We start with a 64-residue minibinder whose second and third helices lie against strands and nearby loops of its target, a phi13-family phage major tail protein from Cellulosilyticum.

The target sequence, possibly one domain of the protein: MDKLADTTEVTLGSGDLYMQLYANAIPEDAELEVDANCVAHIDSGATLKYGVTYKDVEDSKGQVVKSFITKEDVTFGTGILSWNGDVIAMLCETARVTTTPATAEAKGKRVTKIGGRDNANGKYYVIRFRHKKDDGCYIRVTIKGKNTAGFSLPFEKENATVIDAEIKAFAQDAEGTLVIIEEELPQLSA

The starting binder: SREMMIRIYSGLAREAKNRSIANVIREIVAELRAAPPGSDEDEEILRQMRNQLRDFRELVRRLQ

Helix 2 sits by target K55, V57 and E58. Helix 3 covers target K66 and F68 and reaches the loop around target A174. From here on, residues belong to the binder unless marked as the target's. All structures and effects here come from computation, not from experiment.

Our first mutant is N18D, in a loop where the asparagine hydrogen-bonds to the backbone of target E58. Predicted binding is greatly reduced. No reliable pose emerges, perhaps because aspartate brings negative charge to an acidic stretch of the target.

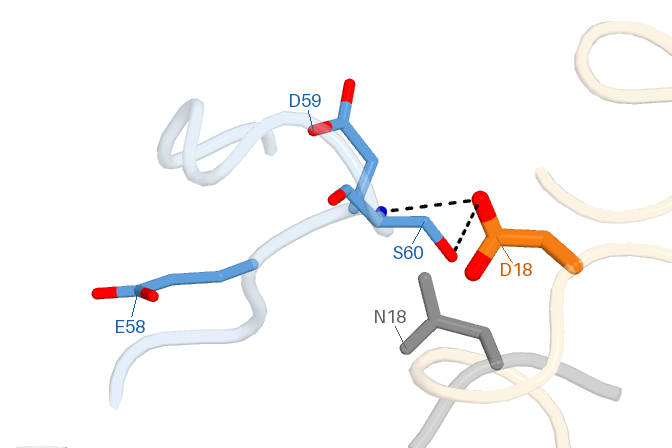
N18D near target E58, D59 and S60, with the old side chain gray, the new one orange and target residues blue. Here and below, any dashes link polar atoms that lie close in one sampled model; the text goes by what most predictions agree on, which may be fewer bonds.

Back on the starting design, Q52N shortens a helix 3 side chain resting on target F68. This swap is expected to enhance affinity, and we keep it. N52 still meets that ring, and I28 gains packing on target K55, while E27 loses its packing there and R47 its hydrogen bond to target A174. The shorter amide may let the helices settle differently.

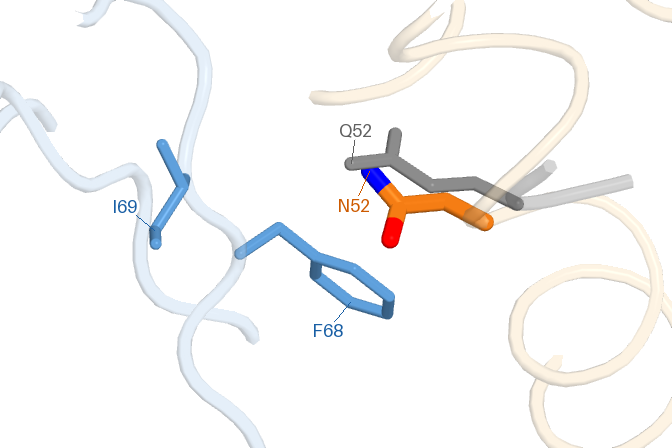
Q52N beside target F68 and I69.

L59Y+Q64K changes a helix 3 leucine lying on target K66 and F68, and the terminal glutamine, which grazes target S60. Predicted binding is improved, so both swaps carry forward. Y59 packs only on target K66, and K64 has no stable partner. The ring may suit the target lysine's long hydrocarbon stem, but neither swap is tested alone.

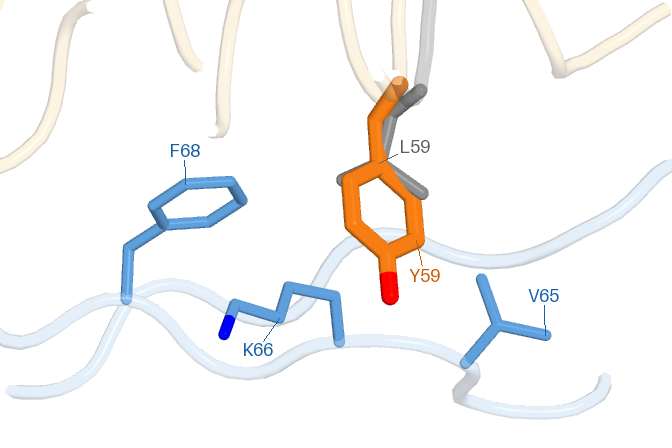
L59Y with target V65, K66 and F68.

E44F puts a ring at a helix 3 position with no lasting target contact. The mutant is expected to be a much weaker binder than the best design so far. It cannot be placed confidently; a bulky hydrophobe may fit poorly beside charged target K71 and E72.

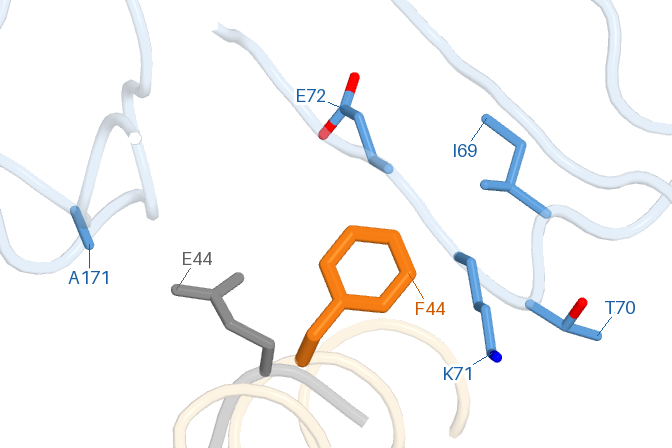
E44F near target I69 through E72 and A171.

In I28Y+Y59D, the helix 2 isoleucine being replaced touches target K55 and T70, and the tyrosine leans on target K66. The pair is expected to reduce affinity sharply. Without a dependable pose, crowding at 28 and lost packing at 59 are both just possibilities.

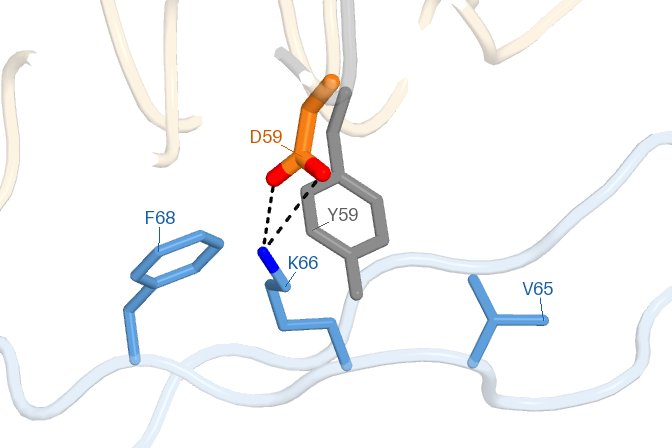
Y59D with target V65, K66 and F68.

Now consider S20N+V29L+Q48F+K64Q. S20, on helix 2, packs against target E58 and bonds to its backbone; Q48, on helix 3, touches target T70; the other two lack steady contacts. Predicted binding is severely reduced. No convincing complex forms, and we cannot blame any one swap.

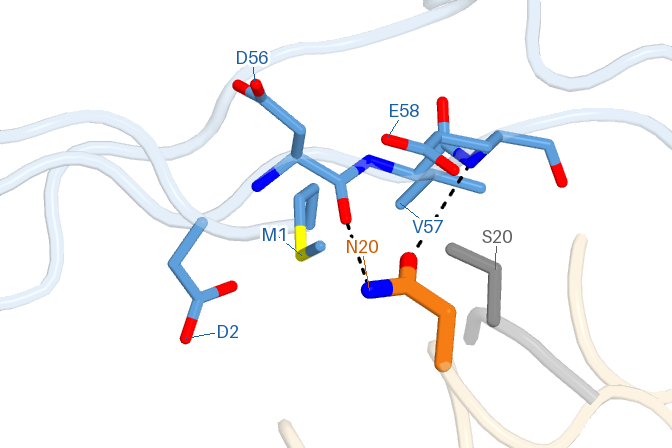
S20N near target D2, D56, V57 and E58.

I21L+N51Q alters a helix 2 contact with target V57 and lengthens an unengaged helix 3 amide. Predicted binding is essentially unchanged, so neither is kept. L21 preserves its contact and Q51 reaches the backbone of target E175, while D55 stops packing on target K66. Gain and loss may cancel.

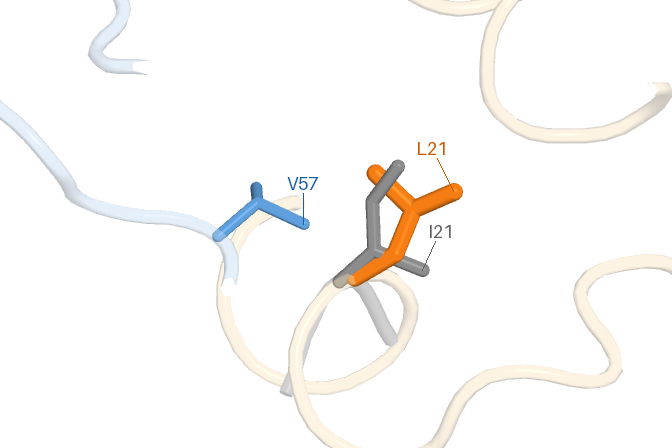
I21L, from the paired swaps, against target V57.

What about I21L alone, at that same contact with target V57? Again, expected affinity hardly moves. Leucine holds the contact and D55 loses the same packing, suggesting that these similar hydrophobes serve equally well and that N51Q adds little.

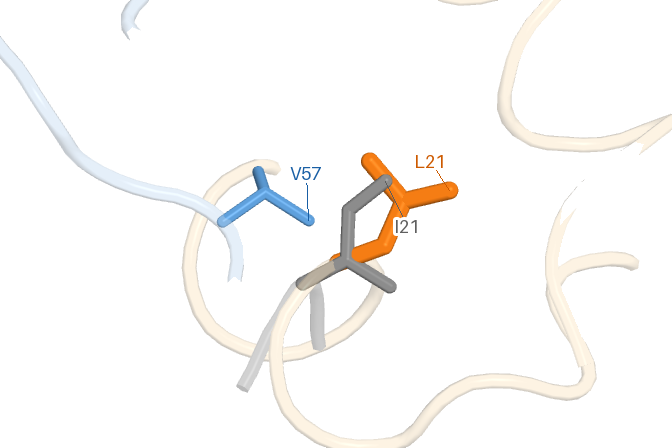
I21L by itself against target V57.

V24F+D40E+Q48F+Y59L spans both helices. V24 lies on target K55 and V57, D40 bonds to target Y124 and touches target F170, and Q48 and Y59 meet target T70 and K66, respectively. We get what is expected to be a weaker binder. E40 keeps the old contacts, but F24, F48 and L59 all converge on target F68. I28 loses its packing and E31 its salt bridge to target K55, so the added rings may displace helix 2.

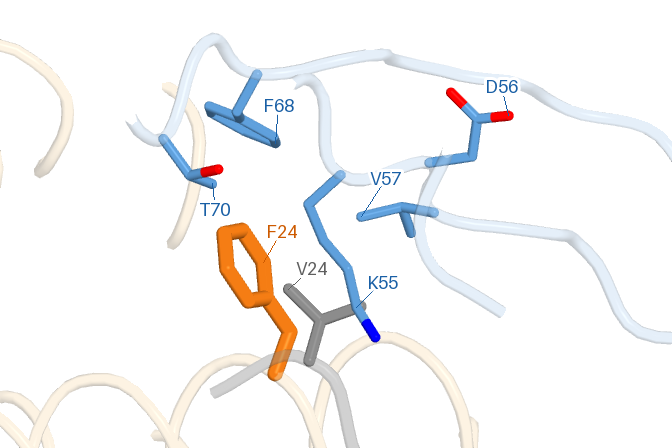
V24F among target K55, V57, F68 and T70.

E44Q removes the charge from a glutamate that has no steady partner. Predicted binding stays about level, and the swap is set aside. Q44 does hydrogen-bond to the backbone of target E72, but that apparently offers little alone.

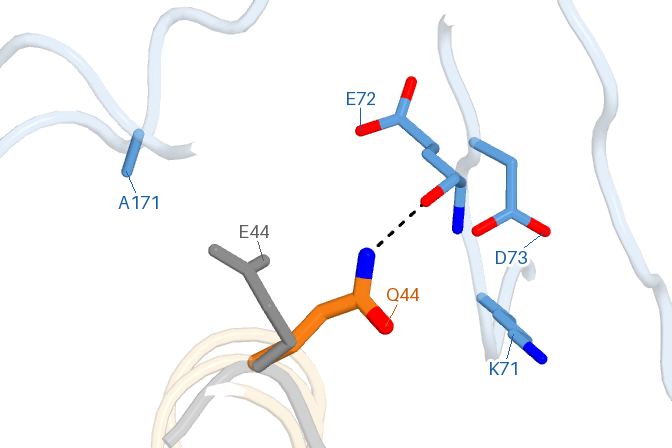
E44Q near target K71, E72, D73 and A171.

S20N+I21L+V24F+Q48F replaces helix 2 residues touching target K55, V57 and E58, along with the glutamine on target T70. A large drop in affinity is predicted. There is no trustworthy pose to inspect, though the neutral result for I21L casts suspicion on the other, bulkier replacements.

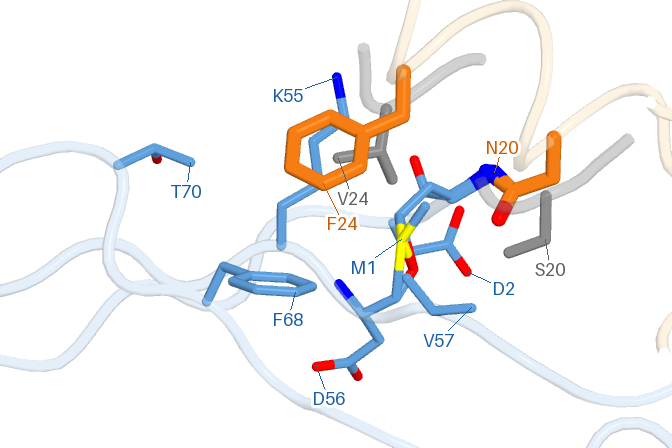
V24F and S20N near target D2, K55, V57, F68 and T70.

N18D+R47I changes the asparagine bonded to target E58 and a helix 3 arginine resting on target G176. Predicted binding is about unchanged, and we keep neither. D18 only brushes target V57 and E58, I47 stays on target G176, and Q48 gains a hydrogen bond to target E72, while S20 and L63 lose packing. So the cost of N18D depends on context, for reasons these contacts don't settle.

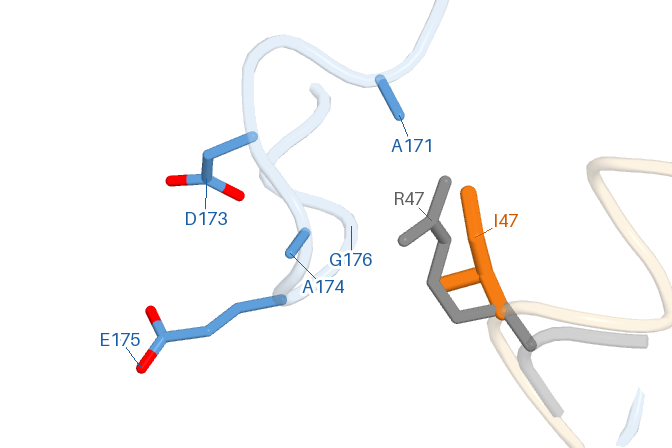
R47I beside target A171 and D173 through G176.

Next is I21L+E44Q+Q48L+N51Q. I21 touches target V57 and Q48 target T70, while E44 and N51 hold nothing steadily. This mutant is expected to be a stronger binder and becomes the best design so far. L21 keeps its contact, L48 spans target T70 and K71, and Q44 and Q51 bond to the backbones of target E72 and E175. Leucine plausibly suits the nonpolar parts of threonine and lysine. Q48L is the new ingredient, but it may need the previously neutral swaps alongside it.

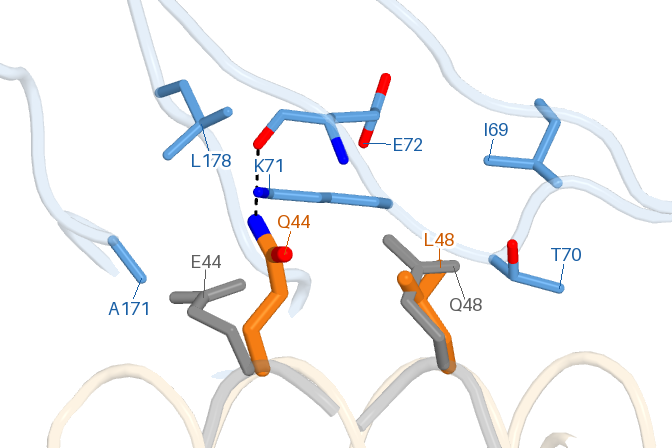
Q48L and E44Q with target I69 through E72, A171 and L178.

On that background, Q51R replaces the glutamine bonded to the backbone of target E175. It is expected to reduce affinity greatly. The arginine forms a salt bridge with target E72 instead, and R47 loses a bond to target A174 that it had regained. The new charge pair seems a poor trade for holding that loop.

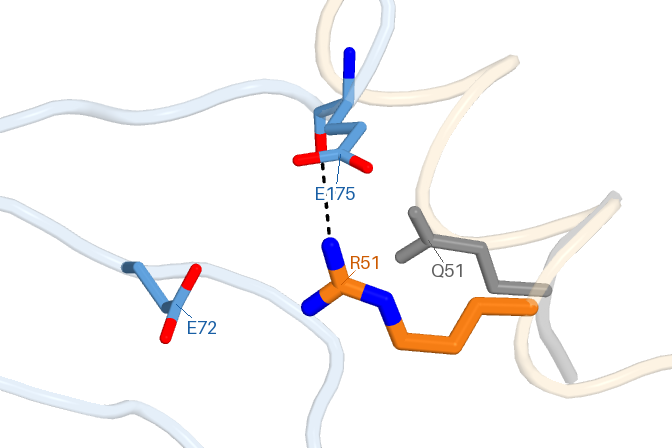
Q51R with target E72 and E175.

L48F enlarges the side chain lying across target T70 and K71. Predicted binding falls steeply. The ring shifts toward target F68 and I69, I28 leaves target T70, and D40 and Q51 lose their hydrogen bonds. Such scattered losses suggest that extra bulk here shifts the whole binder.

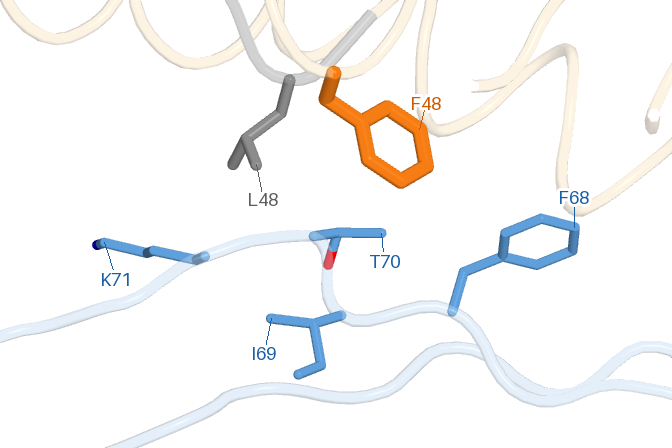
L48F against target F68 through K71.

I28V+R47F+Q51M+Y59R alters the packing of I28 on target K55 and T70, the backbone bonds of R47 and Q51 to target A174 and E175, and the contact of Y59 with target K66. The result is expected to be a far weaker binder. Both bonds vanish, although F47 packs on the loop; V28 loses target T70, and R59 stays beside positive target K66. The missing bonds are a plausible cause, but the swaps cannot be separated.

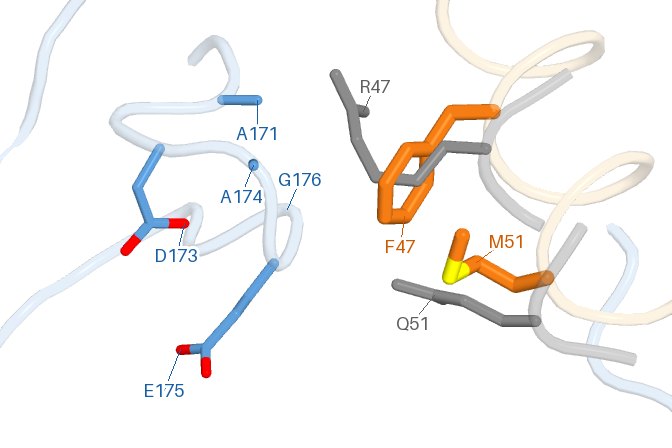
R47F and Q51M by target A171 and D173 through G176.

N18R+R47Y exchanges residues bonded to the backbones of target E58 and A174. Here predicted binding is much reduced. R18 lies against target D59 and S60, and Y47 bonds to the backbone of target E175, while Q44 and Q51 lose their bonds. Tyrosine may compete with Q51, though N18R could also contribute.

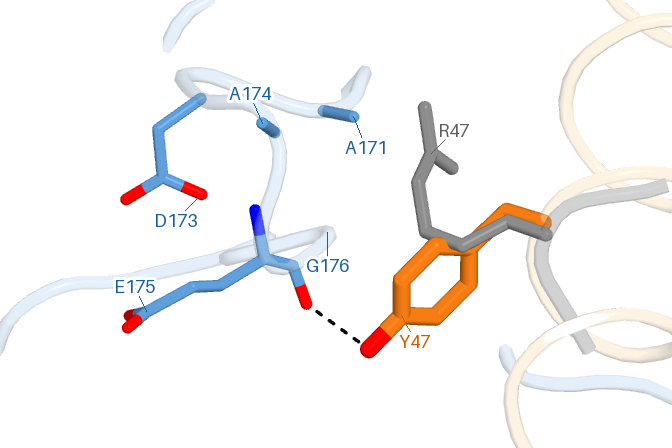
R47Y alongside target A171 and D173 through G176.

E27D+E31P changes the helix 2 glutamates that form salt bridges with target K55, near the like-charged target D2. These swaps are expected to reduce affinity drastically. D27 keeps its bridge, but P31 makes no lasting contact, I28 leaves target K55, and Q44 loses its bond. Proline lacks a backbone amide hydrogen and may also distort the helix.

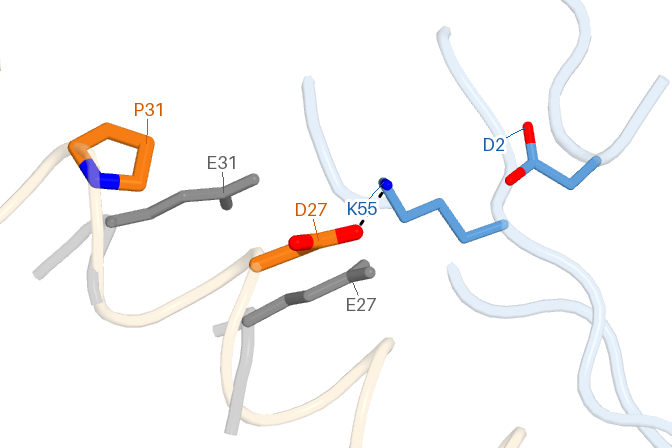
E27D and E31P near target D2 and K55.

The best design overall is therefore I21L+E44Q+Q48L+N51Q+Q52N+L59Y+Q64K. Its interface is modelled confidently, and it is expected to be a much stronger binder than the start.

Its sequence: SREMMIRIYSGLAREAKNRSLANVIREIVAELRAAPPGSDEDEQILRLMRQNLRDFREYVRRLK

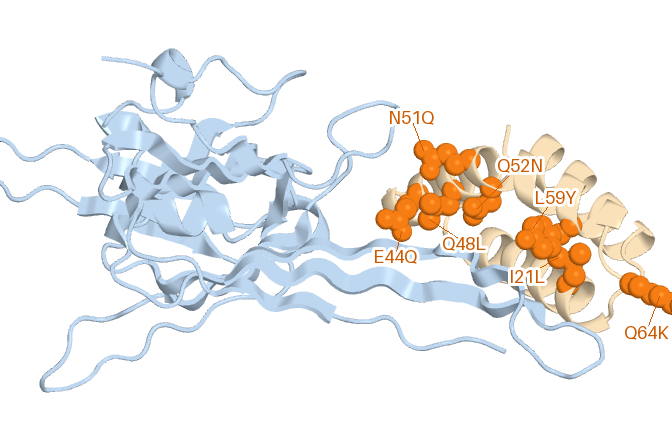
The final complex, with the target pale blue, the binder pale orange and side chains differing from the start as orange spheres.

So what does this target want? On helix 2, the predictions favor modest aliphatic side chains at 21, 24 and 28 against target K55, V57 and T70, with glutamates at 27 and 31 for target K55. Small polar N18 and S20 hold the backbone of target E58.

On helix 3, they favor leucine at 48, a short amide at 52, and D55, F56 and Y59 around target K66 and F68. Polar side chains complete the interface: D40 meets target Y124, while Q44, R47 and Q51 bond to the backbones of target E72, A174 and E175.

The predictions argue against phenylalanine at 44 or 48 and arginine at 51. Less certainly, because these come only with other swaps, they also disfavor rings at 24, 28 or 47 and proline at 31.